A glycine lies in a helix on one face of the bacterial addiction module toxin RelE. Having no side chain, it leaves room among its larger neighbours, and the nanobody (VHH) followed here sits against this face. Every structure and binding effect described below is a computational prediction, not a measurement.

Target sequence: MYKIELSNLAGKELEKIYRSDPKLYSRFITVIESLKIAPLQGKCLKGKLKGDYSFLVGDYRIIYTIHKYRLLVYIIDLGHRGEIYRQRS

Starting nanobody: QGQLVESGGGLVQPGGSLRLSCADAGDTSPIRLKAWYRQAPGKERELVARILPGGPTYYADFVKGRFTISRDNAKSTLYLQMNSLKPEDTAMYYCARLAGYRWDEDNFDYWGQGTRVTVSA

Backbone model:
Amino acid sequence: MYKIELSNLAGKELEKIYRSDPKLYSRFITVIESLKIAPLQGKCLKGKLKGDYSFLVGDYRIIYTIHKYRLLVYIIDLGHRGEIYRQRS
Amino acid sequence: QGQLVESGGGLVQPGGSLRLSCADAGDTSPIRLKAWYRQAPGKERELVARILPGGPTYYADFVKGRFTISRDNAKSTLYLQMNSLKPEDTAMYYCARLAGYRWDEDNFDYWGQGTRVTVSA
């Protein structure tokens, strides 16, 4: 029901995962597709990311927001939990 | 961002087969949404098939199992295998791709020039 869009940052990370770990890539695709139907299944975030959601995929996570009136799930970032912020700054 | 170049069209008898190819040299991303469209004379362009990021495929109802979309990411090439062709399949066939990482979008950013398919007795 919801449409999916990835940020350029998240899309580039997903491309890296596709090339390096096809099994992990398939798990990400399965999770992302499930967000079309159940976008609220992720953990609601606190603090600076209040209003956003997180969903764990092994040692990785997806950070996303929901635009309910647009029926859109926007994937802000994805990648290894310990590396997301160090690589970006 | 690259050029889309279709090939493989031609004249074929009803019941015949063709394989269309779309070279997409400007975009090697494995997760771009790509599609085939067709436009018959006097009609609006219509979706034939699309292949989503991750590999799921969608086909228009009129395909009824006769066509198969596929991609070869190493060659940056999109394919449409068309079997059991009918006169109503006569059209210009176009490949298309999105820019960015939109999923399930209907408004494609880049289009090829098309390849003509004619199915006639």

Numbering is sequential along each chain and follows no antibody scheme. The glycine is the target's Gly11, and the site also includes helical residues as far as Lys36 and a strand from Lys3 to Leu6. Each step makes replacements in the best design so far, which changes only when a variant is predicted to bind better.

## Step 1: Trp103 and Glu105

We begin in CDR3 with p.Trp103Ile and p.Glu105Asp. The binder's Trp103 pairs its backbone with target Ile4 and rests against Ile4, Leu6, Ile29, Ile32 and Glu33, while Glu105 only grazes target Lys3. Built from the starting design, the variant is predicted to be neither stronger nor weaker, and is set aside.

Ile103 keeps only the contacts with target Ile4. Elsewhere, binder Pro56 and Asp104 settle against target Glu33 and Lys36 respectively, which may compensate.

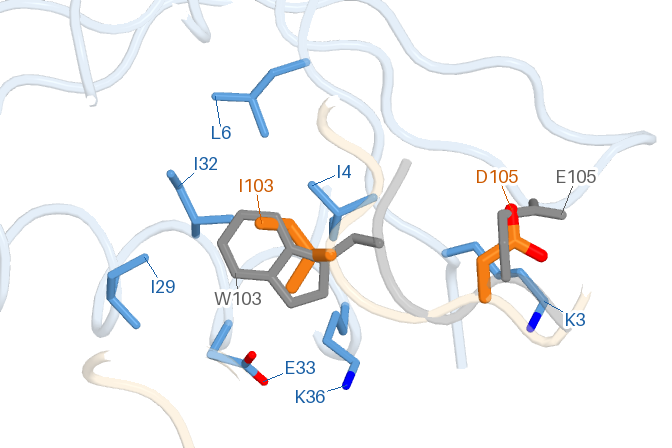
The p.Trp103Ile and p.Glu105Asp replacements, with old side chains gray, new ones orange, and target residues including Lys3, Ile4, Leu6 and Ile32 blue. The close-ups each come from a single predicted structure, whose polar contacts are dashed; the discussion ignores those that don't recur across predictions.

## Step 2: Ile31

Next comes p.Ile31Leu in CDR1, where the isoleucine nestles among target Gly11, Leu14, Glu15 and Tyr25. Computed target engagement is comparable to that of the starting design, which we keep.

Leucine reaches the same residues, suggesting that this patch accepts either branching pattern in a hydrophobic side chain of this size.

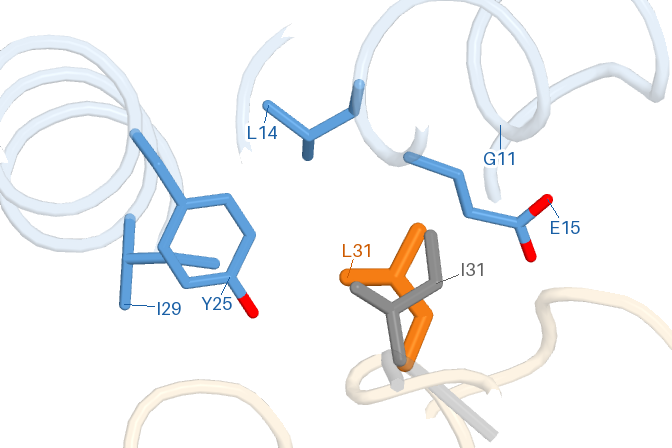
The p.Ile31Leu replacement among target Gly11, Leu14, Glu15 and Tyr25.

## Step 3: Ser29 and Tyr101

This step combines p.Ser29Thr in CDR1 with p.Tyr101His in CDR3. Both original residues hydrogen-bond to target Glu15. Tyr101 also pairs its backbone with target Leu6 and lies along Leu6, Asn8, Gly11 and Glu15. Benchmarked against the starting design, the variant ranks far lower for predicted binding and is dropped.

No reliable placement on the target emerges. Disturbed bonding to Glu15 is a plausible cause, but the two replacements cannot be separated.

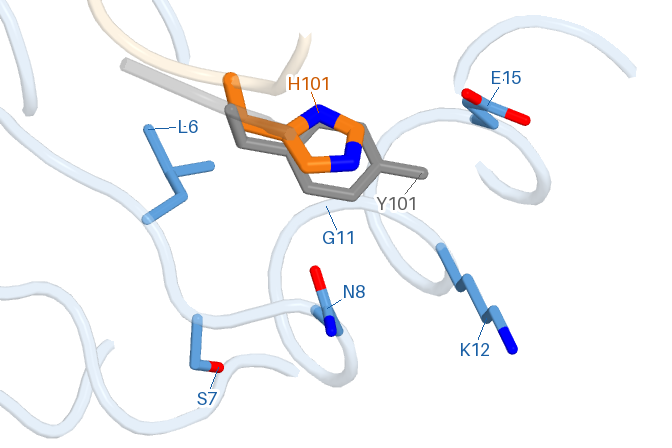
The p.Tyr101His replacement with target Leu6, Asn8, Gly11 and Glu15.

## Step 4: Ile31 and Pro56

Now p.Ile31Leu returns alongside p.Pro56Ser in CDR2. Ile31 occupies the patch around target Gly11, whereas Pro56 has no lasting contact. If you make both replacements, predicted binding goes up, and this becomes the best design so far.

Leu31 keeps the same neighbours, and Ser56 finds no steady partner. Elsewhere, binder Pro30 gains contact with target Tyr25, and binder Asp104 forms a salt bridge with target Lys3. Since Leu31 alone makes little difference, Ser56 probably matters, alone or with it, perhaps by relaxing a loop that proline constrains.

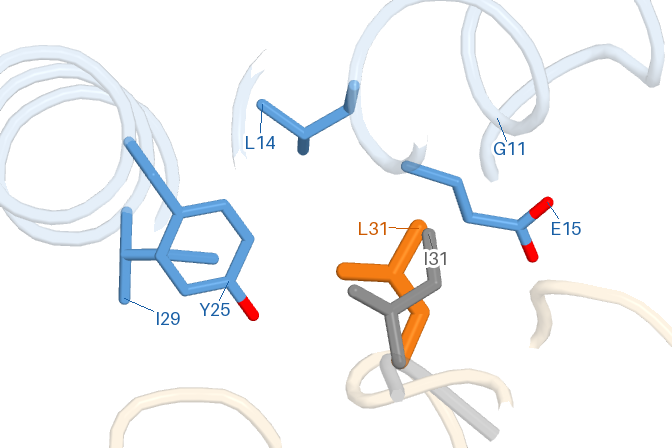
The p.Ile31Leu replacement beside target Gly11, Leu14, Tyr25 and Ile29.

## Step 5: Arg102

The p.Arg102Leu replacement alters a CDR3 residue that leans on target Glu5. If we introduce it, we see looser modelled binding, so arginine stays.

Leucine still touches Glu5 but offers no positive charge to complement it, a likely cost. Binder Asp104 also switches its salt bridge from target Lys3 to Lys36, binder Glu105 loses its bridge to Lys36, and binder Pro53 loses a backbone hydrogen bond to target Tyr25.

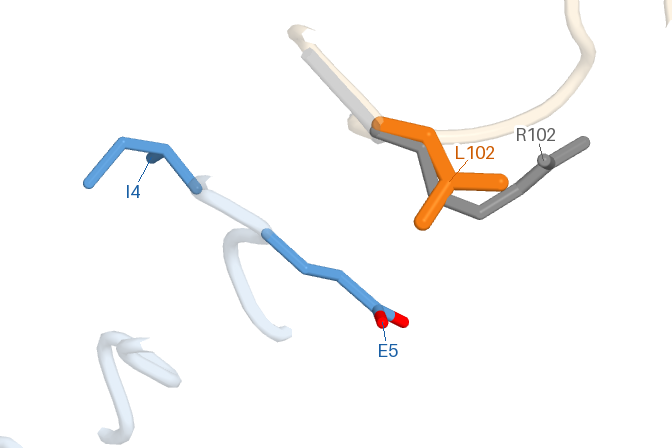
The p.Arg102Leu replacement next to target Ile4 and Glu5.

## Step 6: Ala99 and Glu105

Consider p.Ala99Gly with p.Glu105Ser, both in CDR3. Ala99 has no stable target contact, while Glu105 bridges to target Lys36. Relative to the best design so far, predicted affinity is neither raised nor lowered, and the pair is not kept.

Neither new residue engages the target steadily. Binder Asp104 moves from target Lys3 to Lys36, perhaps covering for the missing glutamate.

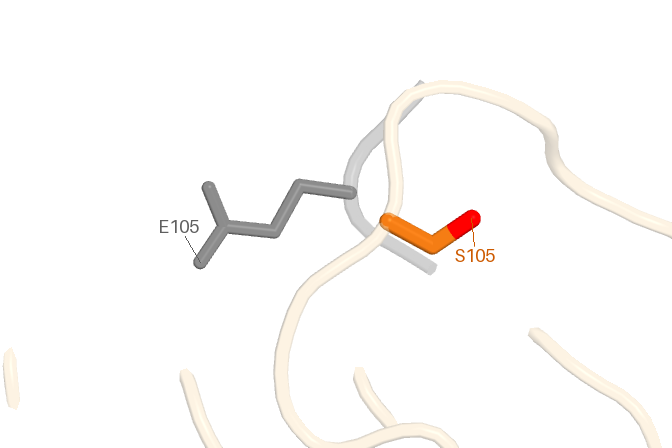
The p.Glu105Ser replacement, with the old binder laid onto the new pose and no target residue near enough to draw.

## Step 7: Tyr101 and Arg102

Here p.Tyr101Trp accompanies p.Arg102Gln. Tyr101 hydrogen-bonds to target Glu15, and Arg102 lies against target Glu5. Built from the best design so far, this variant is predicted to be much the weaker binder and is discarded.

Trp101 keeps the backbone pairing, reaches target Lys12 and hydrogen-bonds to Asn8 in place of Glu15. Gln102 still touches Glu5. Losing the tyrosine hydroxyl, the arginine charge or both may outweigh the added contacts.

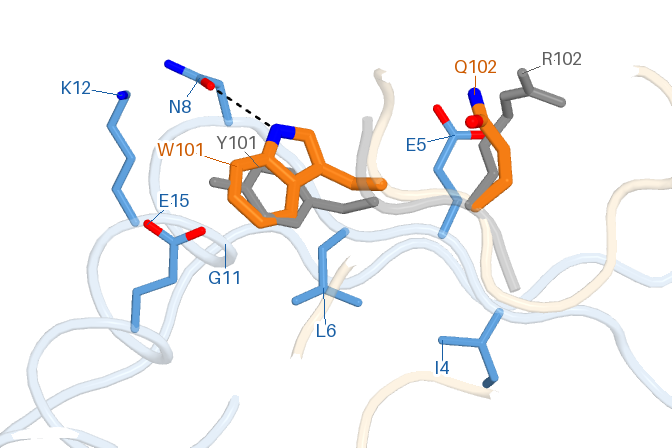
The p.Tyr101Trp and p.Arg102Gln replacements with target Glu5, Asn8, Lys12 and Glu15.

## Step 8: Ser29 and Pro30

In CDR1 we try p.Ser29Tyr and p.Pro30Tyr. Ser29 hydrogen-bonds to target Glu15, and Pro30 sits against target Tyr18 and Tyr25. The computed effect is sharply reduced target engagement, so neither is retained.

Tyr29 touches Glu15 without the hydrogen bond. Tyr30 contacts Tyr18 and bonds to Tyr25 through its backbone, but no longer packs against it. The loop may need serine's small polar group, proline's rigidity or both.

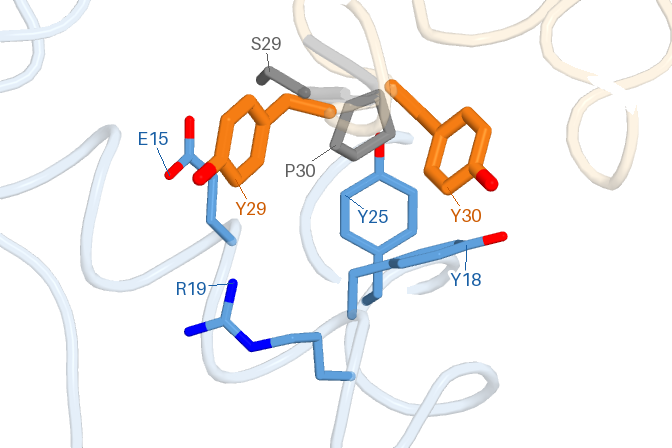
The p.Ser29Tyr and p.Pro30Tyr replacements near target Glu15, Tyr18 and Tyr25.

## Step 9: Leu31

The p.Leu31Asp replacement changes the side chain lodged among target Gly11, Leu14, Glu15 and Tyr25. Compared with the best design so far, it ranks far lower for predicted binding, and leucine stays.

The complex cannot be modelled with confidence. Aspartate would probably bury a charge in a largely nonpolar patch, next to the similarly charged Glu15.

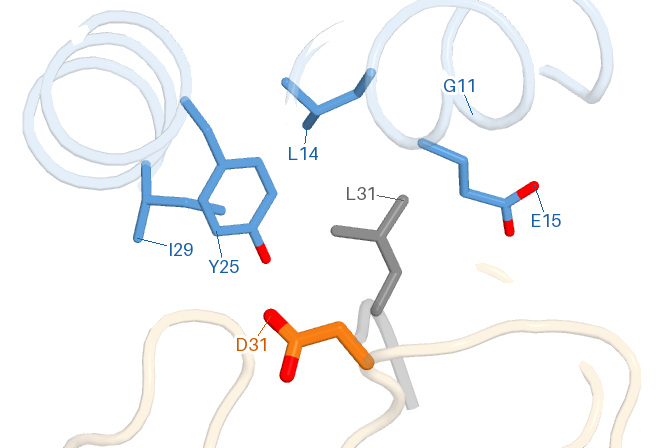
The p.Leu31Asp variant laid onto the earlier design's pose, with target Gly11, Leu14, Glu15 and Tyr25.

## Step 10: Leu31 and Trp103

We pair the reversion p.Leu31Ile with p.Trp103Leu. Leu31 covers the patch around target Gly11, and Trp103 spans target Ile4, Leu6, Ile29, Ile32 and Glu33. If you make these replacements, expected binding goes down steeply, so both are dropped.

Ile31 preserves its position's contacts. Leu103 holds the target's strand at Ile4 and Leu6 but no longer reaches the helix. Given step 2, the lost tryptophan is the likelier cause, although it is not isolated here.

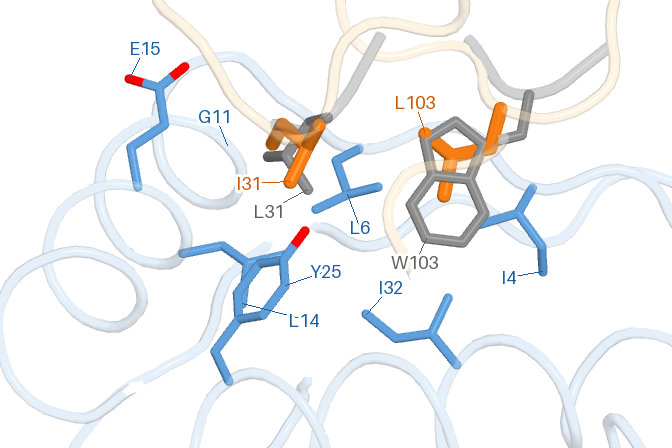
The p.Leu31Ile and p.Trp103Leu replacements with target Ile4, Leu6, Leu14 and Tyr25.

## Step 11: Tyr101

With p.Tyr101Asp we return to the ring lying along target Leu6, Asn8, Gly11 and Glu15. On introducing it, we see far looser predicted binding, and tyrosine is kept.

There is no dependable pose to inspect. Aspartate presumably cannot cover the surface over Gly11, and it puts a negative charge where Glu15 had a hydrogen-bond donor.

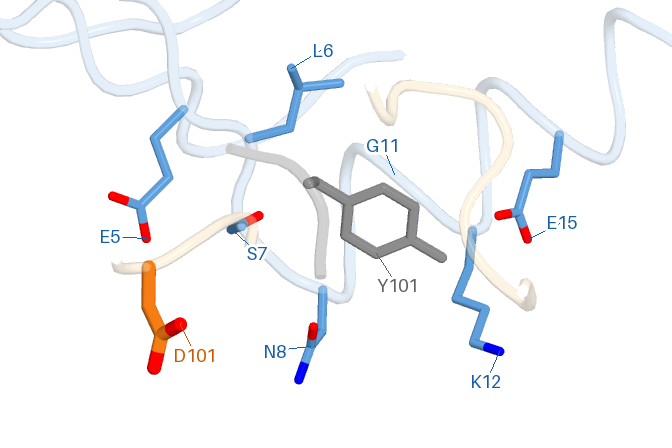
The p.Tyr101Asp variant laid onto the earlier design's pose, with target Leu6, Asn8, Gly11 and Glu15.

## Step 12: Arg102 and Glu105

Consider p.Arg102Gly with p.Glu105Arg. The original residues each meet an opposite charge, target Glu5 and Lys36 respectively. Relative to the best design so far, computed affinity is greatly lowered, and the variant is abandoned.

Gly102 only brushes target Ile4 and Glu5, and Arg105 has no steady partner. Lost charge pairing and a floppier backbone could both contribute.

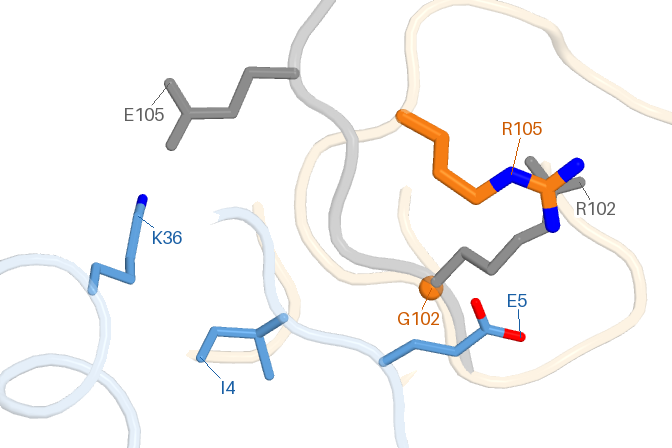
The p.Arg102Gly and p.Glu105Arg replacements with target Ile4, Glu5 and Lys36.

## Step 13: Pro30 and Pro53

This variant carries p.Pro30Leu in CDR1 and p.Pro53Ser in CDR2. Pro30 rests on target Tyr18 and Tyr25, and the Pro53 backbone hydrogen-bonds to Tyr25. The variant is predicted to be a far weaker binder than the best design so far, so both prolines stay.

Leu30 touches target Tyr18 and Arg19 but leaves Tyr25, while Ser53 keeps the backbone bond. Binder Leu31 also loses target Gly11, hinting that CDR1 shifts, though either replacement could be responsible.

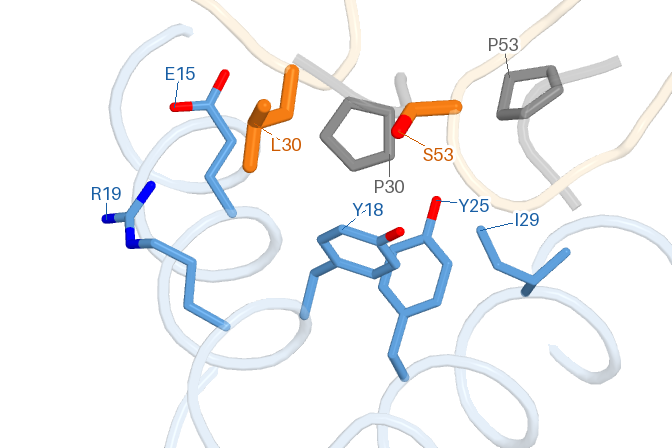
The p.Pro30Leu and p.Pro53Ser replacements near target Tyr18, Arg19 and Tyr25.

## Step 14: Trp103

Now p.Trp103Ile is made alone, at the residue spanning the target's strand and the helix bearing Ile29, Ile32 and Glu33. Predicted target engagement is greatly reduced, and tryptophan stays.

Ile103 retains target Ile4, Leu6 and Ile32 but loses Ile29 and Glu33, and binder Asp104 loses its bridge to target Lys3. Shorter reach may be the cost. Yet step 1 tolerates this replacement alongside p.Glu105Asp in the starting design, so the penalty appears to depend on the surrounding sequence.

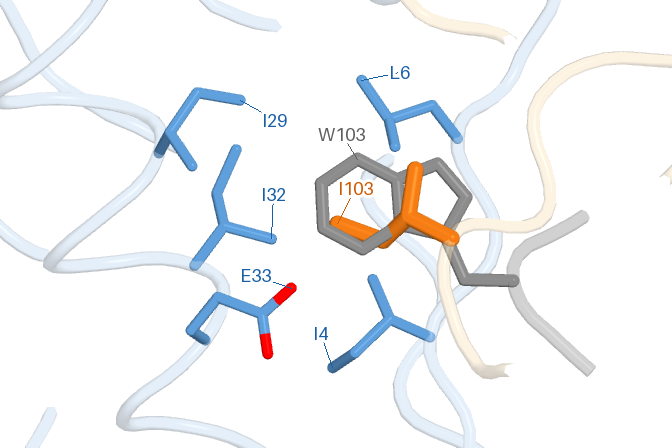
The p.Trp103Ile replacement among target Ile4, Leu6, Ile29, Ile32 and Glu33.

## Step 15: Leu52

The p.Leu52Glu replacement alters a CDR2 residue that just skims target Glu33. Benchmarked against the best design so far, the variant ranks far higher for predicted binding and takes its place.

Glu52 forms a salt bridge with target Lys36, which apparently outweighs sitting near the like charge of Glu33. Binder Arg32 also gains a bridge to target Glu15, while a few contacts elsewhere lapse, so a wider adjustment may contribute.

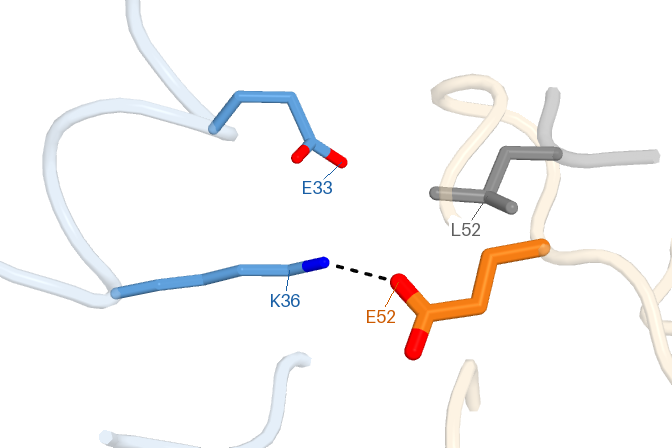
The p.Leu52Glu replacement beside target Glu33 and Lys36.

## Step 16: Leu31 and Ser56

Here p.Leu31Ala joins the reversion p.Ser56Pro. Leu31 now touches target Gly11, Leu14 and Tyr25, and Ser56 hydrogen-bonds to target Glu33 and Lys36. If you make both replacements, modelled binding falls a long way, so neither is adopted.

Ala31 reaches only Leu14, and Pro56 touches Glu33 without hydrogen bonding. Binder Arg32 loses its bridge to target Glu15 and sits near the positive Lys12. Poorer packing and lost polar bonds may share the blame.

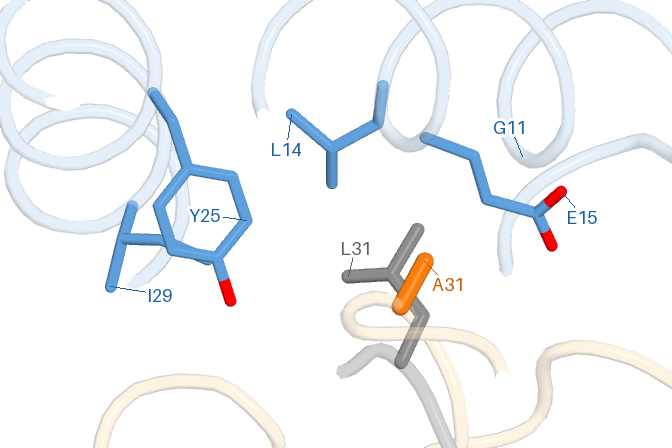
The p.Leu31Ala replacement with target Gly11, Leu14, Glu15 and Tyr25.

## What the predictions favor

The overall best design comes from step 15. It carries p.Ile31Leu, p.Leu52Glu and p.Pro56Ser, has a confidently modelled interface, and is predicted to bind far better than the start.

Final sequence: QGQLVESGGGLVQPGGSLRLSCADAGDTSPLRLKAWYRQAPGKERELVARIEPGGSTYYADFVKGRFTISRDNAKSTLYLQMNSLKPEDTAMYYCARLAGYRWDEDNFDYWGQGTRVTVSA

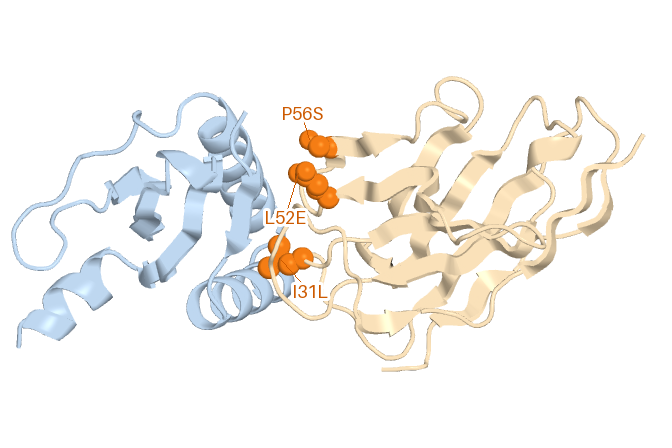
The whole final complex, with the target pale blue, the binder pale orange and side chains that differ from the start as orange spheres.

In CDR3, the predictions favor backbone pairing with the target's strand, supported by Tyr101 covering target Gly11 and bonding to Glu15, a positive Arg102 beside target Glu5, and a large Trp103 reaching from strand to helix. In CDR1, they favor leucine or isoleucine at position 31. Ser29 and Pro30 also seem worth keeping, though each is changed only alongside another residue. In CDR2, they favor an acidic Glu52 facing target Lys36, with a small polar Ser56 bonding to target Glu33 and Lys36.

Binder position 105 looks more forgiving, accepting aspartate or serine in the pairs tried. The predictions argue against aspartate at binder positions 31 and 101, against removing the arginine at 102 and, in most settings tried, against shrinking Trp103.